Designing an antibody Fv against a Bacillota ferredoxin

This site on a Bacillota ferredoxin posed a problem of mixed chemistry. Its largely helical surface set acidic and basic side chains among aromatic and aliphatic ones, so a binder had to cover nonpolar patches without stripping water from charges it could not pair. All structures were computed, and the effect of each change on binding was estimated by a model rather than measured.

Target sequence: MKMSIGEKKILFVFGCPNREATVDRLYQVADLIPDPAGRKAVEVLADKLDSEGVEKWYRCFFYNMKLEMEAYYRHKAILNRIVGGSMEVDNDEIDED

Starting Fv: VH: QVQLVQSGAEVKKPGASVKVSCKASGYTFTNSLMHWVRQAPGQGLEWMGRIVVSIGKTKYAPRLQDRVTMTRDTSTSTVYMELSSLRSEDTAVYYCARLNLFSNMNYWGQGTTVTVSS VL: DVVMTQSPLSLPVTLGQPASISCKSSQSLEDTYGNTFLHWFQQRPGQSPRRLIYKASDRDSGVPDRFSGSGSGTDFTLKISRVEAEDVGVYYCMQDQVYPLTFGQGTRLEIK

Folding the sequences together gives this model.
């Protein structure tokens, strides 16, 4: 199963090593999103994680994804410091838009 | 104002089924995750399961998984809980509830008394 | 299943005095980000339950500030700083860290 950077960002913020708990959290988060496209994206992610066979690899994936995202945000912070962070503009290209 | 209005009390015999409805109003129905909780006379609360209203996906308590079915009808803003093969220990008040961990959403139906007696 | 154990099960209190209810879980209810999956519900006589506190310490809307929740890990407490007549009822803790969701046995608060 492939996951986008945007999906990994969502999991980094709301997920945990327990698959069933993560799925439930994602549906609760989707419940609060007013934008239909944003809500659907989170529901699709929850559905992907709730599919058959995911339990077998999810825990290892979550820990690896957490490390990846920690490195991702560390590199983003370094780039922001080089560019002079106080004038930073959001860069959606890093966010997979 | 958010309201959850449940169907009326039911008296059933062992082996029958019961279907309790929960009609929602005052919010966008498809933006809800609905729980069902029951309470036997003089007893505490027991979680039965939940349904993700937008997509109809369910999760049930393992003790009840073989007998409980939760559905929804988005055109009438209603969720349903059906419990089959009823036993006397299923006598309880059945509640629907809209709960969300990430917000202050905390709405309960008035409860539906189901009595199972021979 | 996660077992939620409340104490006391019966709590008679004089009006205007504080009350404290303990809830212990059979496993940690915290995640790696500091979220706590412990909630407190109130059921007044003849009424549906309602949530008072979520995530151990966050008050729901319309809940008086005399109610407070605290605790972490496996040990949690609901406190009422000054009990009022409308606080009579049964109080439940509940966890949603792991399926199935489970409630404590309940604590019946009464005015003595």
């Amino acid at each position: 199963m492939k996951m986008s950077i945007g999906e990994k960002k969502i999991l980094f913020v709301f997920g945990c090593p327990n698959r069933e708990a993560t799925v439930d959290r994602l549906y609760q988060v989707a419940d609060l999103i007013p934008d239909p496209a944003g809500r659907k994206a989170v529901e699709v992610l929850a559905d992907k994680l709730d599919s058959e066979g995911v339990e077998k690899w999810y825990r290892c994936f979550f820990y690896n994804m957490k490390l990846e995202m920690e490195a991702y945000y560390r590199h983003k912070a370094i780039l922001n410091r080089i560019v002079g962070g106080s004038m930073e503009v959001d860069n959606d290209e890093i966010d997979e838009d | 104002q958010v309201q959850l209005v449940q169907s009326g009390a039911e008296v059933k015999k062992p082996g029958a089924s019961v279907k309790v409805s929960c009609k929602a109003s005052g919010y966008t129905f498809t933006n809800s995750l609905m729980h069902w909780v029951r309470q036997a006379p003089g007893q505490g609360l027991e979680w039965m399961g939940r349904i993700v209203v937008s997509i109809g996906k369910t999760k049930y308590a393992p003790r009840l998984q073989d007998r409980v079915t939760m559905t929804r009808d988005t055109s009438t803003s209603t969720v349903y809980m059906e419990l089959s093969s009823l036993r006397s220990e299923d006598t309880a008040v059945y509640y629907c509830a809209r709960l969300n961990l990430f917000s202050n959403m905390n709405y309960w139906g008035q409860g539906t008394t189901v009595t199972v007696s021979s | 299943d996660v077992v939620m154990t409340q104490s006391p099960l019966s709590l008679p209190v004089t009006l205007g005095q504080p009350a404290s209810i303990s809830c212990k879980s059979s496993q940690s209810l915290e995640d790696t980000y500091g979220n706590t999956f412990l909630h407190w519900f109130q059921q007044r006589p003849g009424q549906s339950p309602r949530r008072l506190i979520y995530k151990a310490s966050d008050r729901d809307s319309g809940v008086p500030d005399r109610f407070s929740g605290s605790g972490s890990g496996t040990d949690f407490t609901l406190k009422i700083s000054r009990v009022e007549a409308e606080d009579v009822g049964v109080y439940y803790c509940m966890q949603d860290q792991v399926y199935p969701l489970t409630f404590g046995q309940g604590t019946r608060l009464e005015i003595k």

Binder residues are marked HC (heavy chain) or LC (light chain), and residues without either prefix belong to the target. Numbering is sequential along each chain. In the starting model, HC R50, HC K57, HC K59 and HC R98 formed salt bridges with the target's acids, CDR-H3 lay across Q28 and L32, and CDR-L1 sat beside R25.

1. The first round combined HC S32G in CDR-H1 with HC F102I in CDR-H3. The serine's backbone had hydrogen-bonded to target D31, and the phenylalanine had rested against F14, R25, Q28 and V29. The pair ranked higher and became the working design. Glycine only grazed D31, while isoleucine traded F14 for L32 and kept the other contacts. Target R25 switched partners from LC D31 to LC N35. A compact, branched side chain may have suited this helix, but neither change was tested alone.

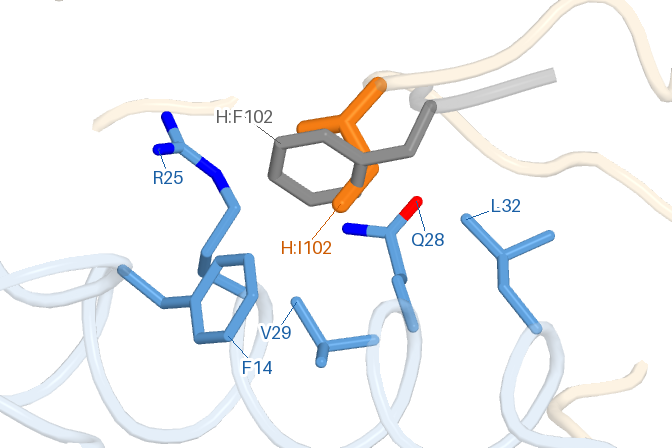
HC F102I beside target F14, R25, Q28, V29 and L32, with the old side chain gray, the new one orange and the target's residues blue. The close-ups each come from a single predicted structure, whose polar contacts are dashed; the text counts only contacts that most of the models share.

2. HC N100H replaced a CDR-H3 asparagine that lay against target Q28 and hydrogen-bonded to its backbone. The change was expected to reduce affinity and was dropped. The complex could not be modelled reliably, so it is only an inference that the ring failed to reproduce the small amide's hydrogen bond.

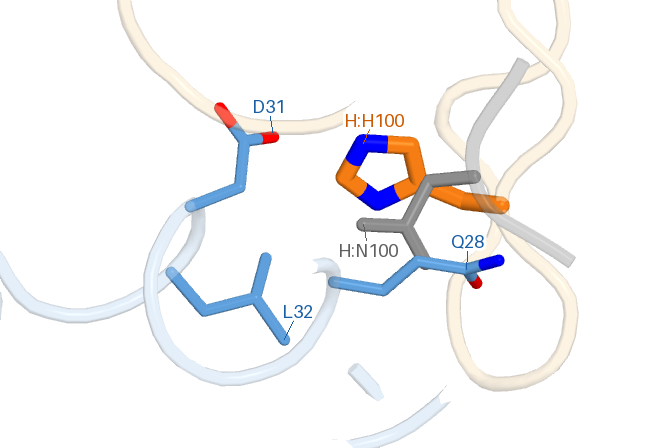
HC N100H near target Q28, D31 and L32.

3. Next door, HC L99Y put tyrosine in place of a leucine that only brushed target Q28. This variant ranked far lower and was discarded. No dependable binding geometry emerged, leaving contacts unable to explain the loss. The leucine may have supported the shape of CDR-H3 in a space unsuited to tyrosine.

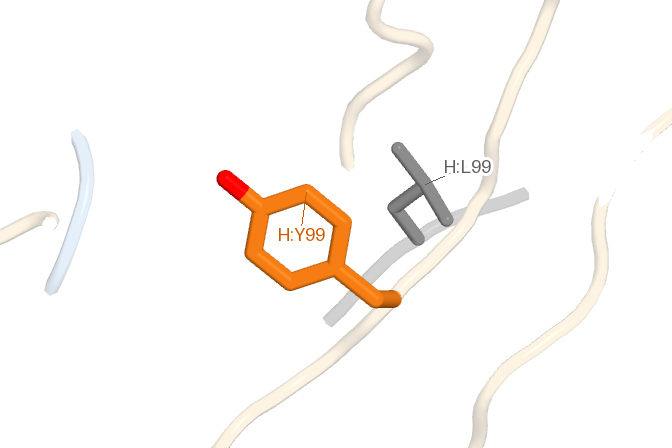
HC L99Y, with no target residue close enough to be drawn.

4. In CDR-L1, LC N35H altered an asparagine that was hydrogen-bonded to target R25. Predicted affinity hardly moved, and the asparagine stayed. Histidine kept the hydrogen bond and also leaned against R25, which suggested that one polar group had simply stood in for another.

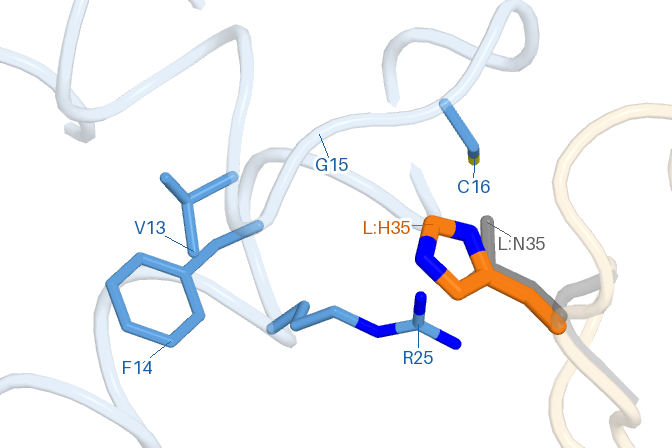
LC N35H with target V13, F14, G15, C16 and R25.

5. LC Y33N removed a CDR-L1 ring that nestled among target P17, F62, Y63 and K66. The result was expected to be a stronger binder and became the working design. Asparagine formed hydrogen bonds to the G15 backbone and to K66, while LC D31 gained contact with C16. Loops often leave backbone groups available for pairing, and this one seemed better served by a short amide than by aromatic packing.

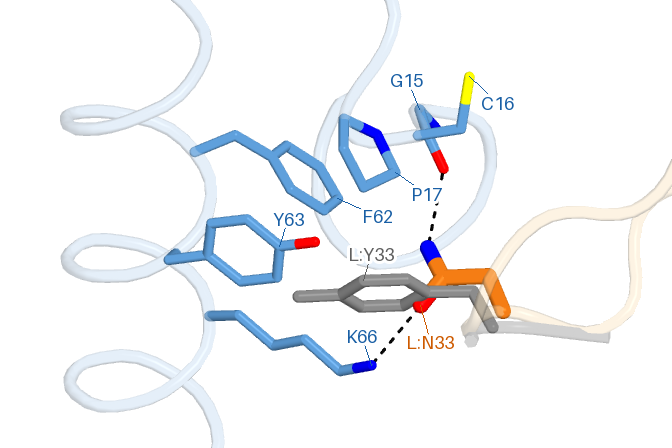
LC Y33N among target G15, C16, P17, F62, Y63 and K66.

6. With HC N100W, tryptophan replaced the asparagine that touched target Q28 and bonded to its backbone. A much weaker binder was predicted, so the working design stood. As with histidine, the model found no trustworthy arrangement. Both rings fared badly, the larger more so, consistent with a tight space fitted to a small polar residue.

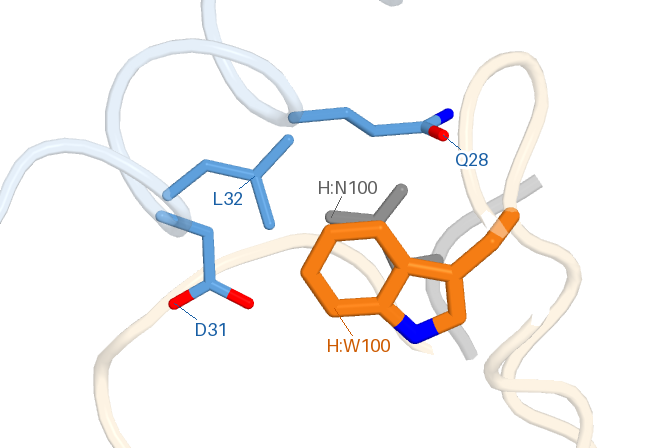
HC N100W near target Q28, D31 and L32.

7. LC F37E exchanged a CDR-L1 phenylalanine, which lay against target A21, for glutamate. It ranked lower and was not kept. The glutamate and LC D31 both formed salt bridges with R25, but that arginine lost its hydrogen bond to LC N35 and its packing with HC I102. The new ion pairs probably did not repay the loss of nonpolar contact and the cost of partly burying a carboxylate.

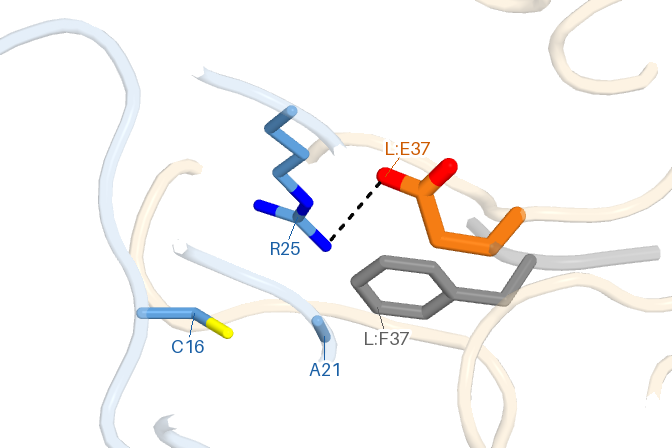
LC F37E facing target C16, A21 and R25.

8. LC N35R put arginine where asparagine had touched and hydrogen-bonded to target R25. The ranking was essentially unchanged, and asparagine was again retained. The new side chain bonded to the V13 backbone and lay along F14, but it also brought positive charge close to R25. Added contact and repulsion may have cancelled.

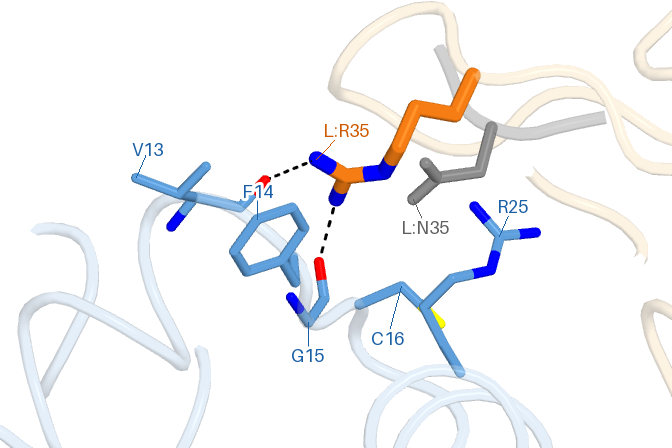
LC N35R with target V13, F14, G15, C16 and R25.

9. In CDR-L3, LC D96S removed the charge of an aspartate in marginal contact with target Q28. Affinity was expected to stay about the same, and the change was left out. Serine made no lasting contact with the target, and gains elsewhere came with losses. This position apparently contributed little.

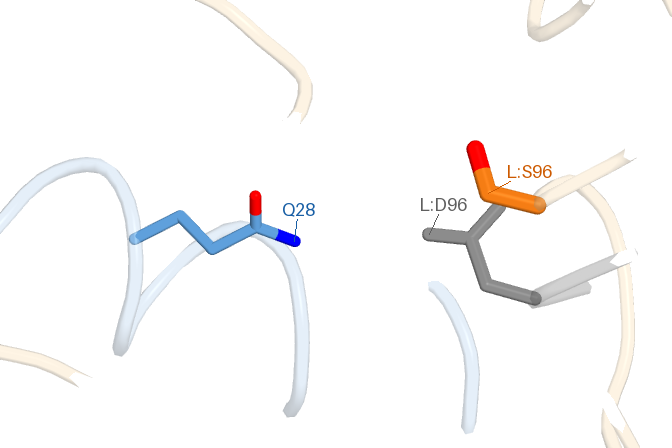
LC D96S near target Q28.

10. This round paired HC N31Q in CDR-H1 with HC V52F in CDR-H2. The asparagine had packed against and hydrogen-bonded to target R39, and the valine had rested on Y27. Together they were expected to reduce affinity sharply, and both were dropped. Glutamine still touched R39 but moved its hydrogen bond to the backbone of target D31. Phenylalanine covered Y27 and E43, while HC S54 lost its bond to E43. Extra bulk may have disturbed these polar contacts, though the two effects could not be separated.

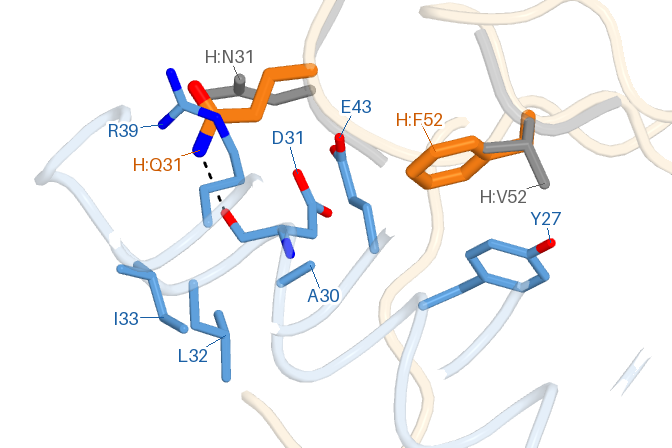
HC N31Q and HC V52F with target Y27, A30, D31, L32, I33, R39 and E43.

11. HC R98H changed the CDR-H3 arginine that formed a salt bridge with target D31. The variant ranked lower, so arginine remained. Histidine, shorter and mostly neutral, held no steady contact with the target. The backbone of HC G32 picked up a hydrogen bond to D31, but this seemed a poor substitute for the ion pair.

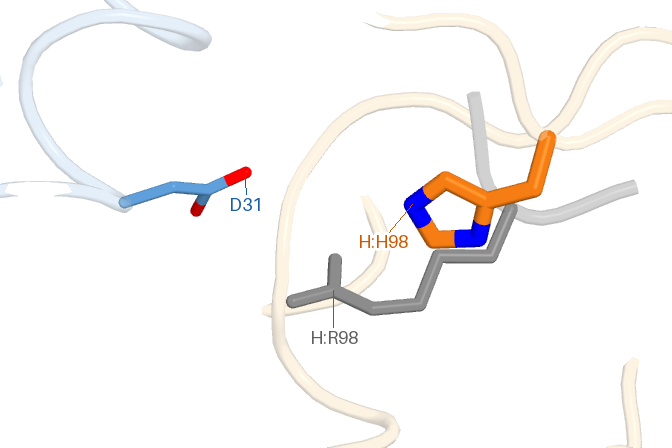
HC R98H opposite target D31.

12. HC V52W replaced the valine on target Y27 with tryptophan. It was expected to be a weaker binder and was set aside. The indole spread over Y27, A30, D31 and E43 and hydrogen-bonded to E43, while the salt bridge from HC R50 to D24 and light-chain contacts with P17 and A21 disappeared. Taken with round 10, this suggested that a large ring here gained local contact at the expense of the wider fit.

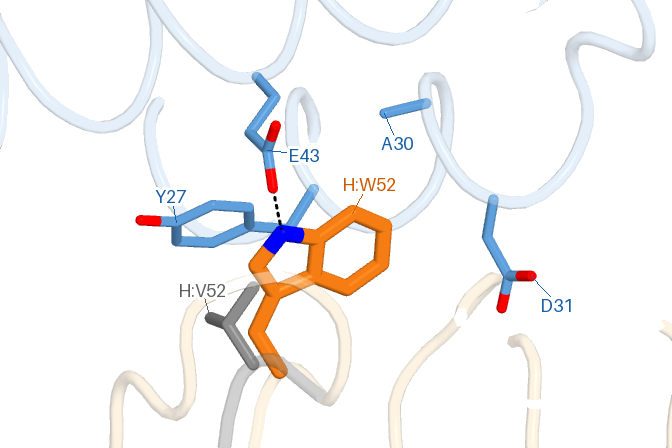
HC V52W against target Y27, A30, D31 and E43.

13. LC T32D and LC N33D introduced adjacent acids into CDR-L1. The threonine had skimmed target P17, Y63 and K66, and the asparagine had bonded to K66 and the G15 backbone. This design ranked far below the working design and was rejected. LC D32 paired with R59 and bonded to Y63, and LC D33 paired with K66, but the G15 bond was gone. With LC D31, the loop now held three consecutive carboxylates, whose repulsion and desolvation may have outweighed the salt bridges. Neither change could be blamed individually.

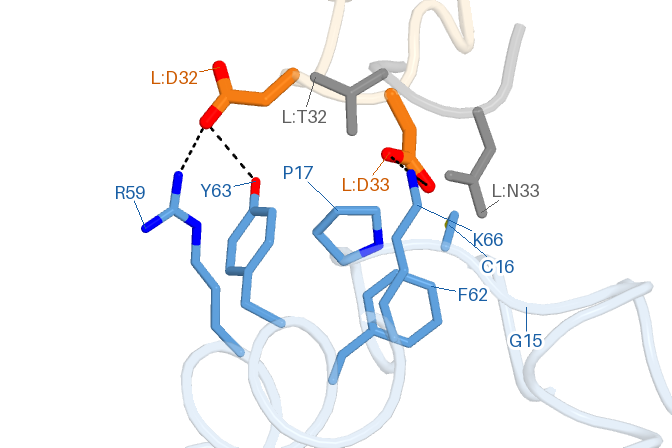
LC T32D and LC N33D among target G15, C16, P17, R59, F62, Y63 and K66.

14. HC G32A added a methyl group to the glycine that grazed target D31. The two designs ranked about level, and glycine was kept. Alanine made a backbone hydrogen bond to D31, as the original serine had, while HC M105 lost contact with D31 and HC R50 lost its salt bridge to D24. There seemed to be room for a small side chain, with no net benefit.

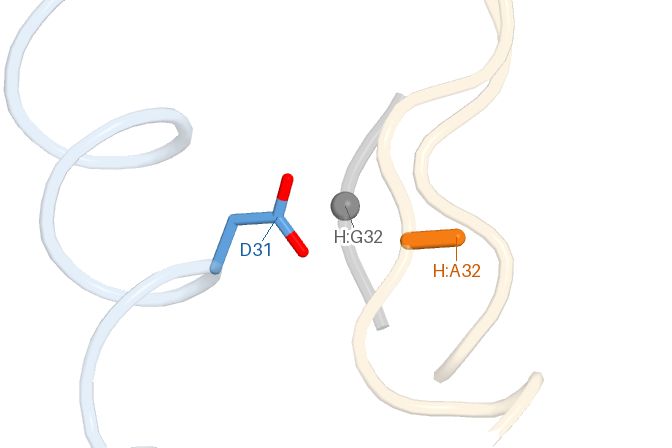
HC G32A beside target D31.

15. HC G32K placed lysine at the same glycine, on the fringe of target D31. This change was expected to reduce affinity and was not carried forward. Lysine bonded to the backbone of D31 without forming a salt bridge. HC M105 again lost its contact, but alanine had tolerated that loss, so the likelier cost was accommodating a long side chain with an unpaired charge.

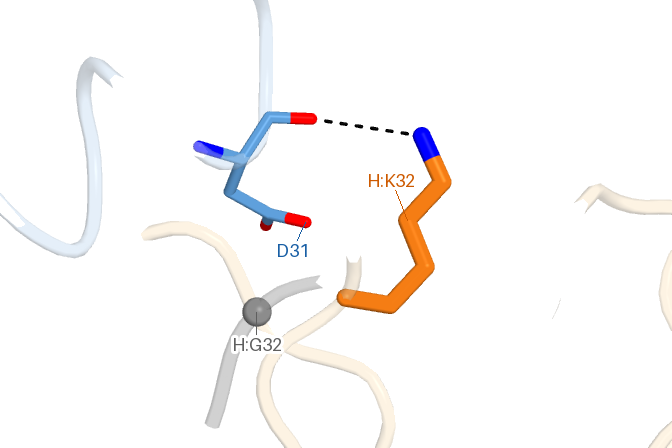
HC G32K beside target D31.

16. In CDR-H2, HC K57Y replaced a lysine that formed salt bridges with target D47 and D50 and lay against the latter. The variant was expected to be a far weaker binder, and lysine stayed. The Fv docked differently, with tyrosine against Q28. The lysine's attraction to the acidic pair had probably helped to orient the whole binder.

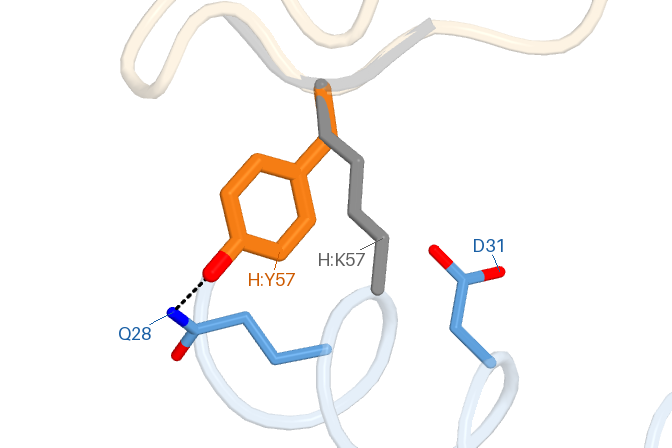
HC K57Y with target Q28 and D31, the old binder laid onto the new pose.

17. LC Y99P put proline into CDR-L3. The tyrosine had lain against target E20 and D24, hydrogen-bonding to E20 through its backbone and to D24 through its side chain. The change was expected to enhance affinity greatly, and it entered the working design. Proline sat against E20 and A21. Elsewhere, HC L33 reached D24, HC N100 reached L32 and LC D31 regained its salt bridge to R25, although some contacts were lost, including the bond from HC S54 to E43. A smaller, more rigid residue may have let the Fv settle better along the helix.

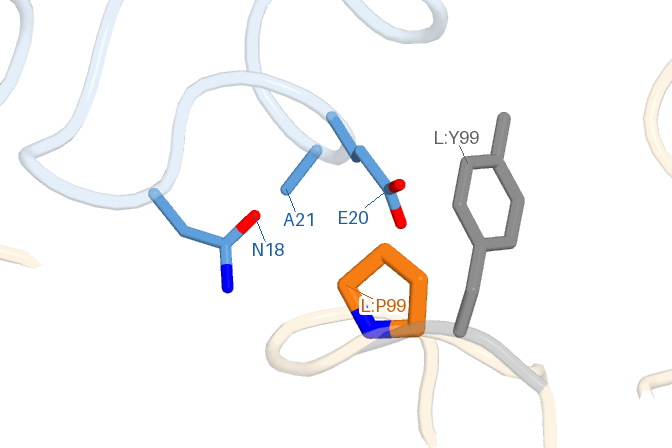
LC Y99P with target N18, E20 and A21, the old binder laid onto the new pose.

The best design overall came from round 17 and carried HC S32G, HC F102I, LC Y33N and LC Y99P. It ranked far higher than the starting Fv, and its interface was predicted with confidence.

Final Fv: VH: QVQLVQSGAEVKKPGASVKVSCKASGYTFTNGLMHWVRQAPGQGLEWMGRIVVSIGKTKYAPRLQDRVTMTRDTSTSTVYMELSSLRSEDTAVYYCARLNLISNMNYWGQGTTVTVSS VL: DVVMTQSPLSLPVTLGQPASISCKSSQSLEDTNGNTFLHWFQQRPGQSPRRLIYKASDRDSGVPDRFSGSGSGTDFTLKISRVEAEDVGVYYCMQDQVPPLTFGQGTRLEIK

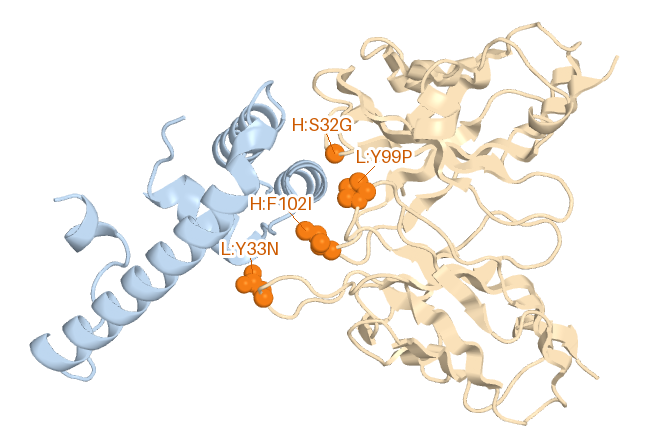
The whole final complex, with the target pale blue, the binder pale orange and the side chains that differ from the start as orange spheres.

Against this target, the predictions favored long basic side chains facing the acids, most clearly HC K57 at D47 and D50, and HC R98 at D31. HC R50 and HC K59 also formed salt bridges but were never varied. Around Q28, the models preferred a small amide at HC 100 that could bond to the target backbone, with leucine beside it at HC 99. Nonpolar contact came from HC V52 on Y27, LC F37 near A21 and R25, and HC I102 on V29 and L32, although that isoleucine was only introduced together with HC G32. In the light chain, the clearest preferences were a short, neutral hydrogen-bonding residue at LC 33, between the target's loop backbone and K66, and proline at LC 99 against E20 and A21. LC 35 and LC 96 tolerated the changes tried.

The predictions argued against aromatic rings at HC 52, HC 57, HC 99 and HC 100, histidine at HC 98, lysine at HC 32 and extra acids in CDR-L1. New salt bridges and broader contact sometimes accompanied a lower rank, while every change that was kept made a side chain smaller. On the whole, the models favored compact residues that fitted the surface and left the main charge pairs intact.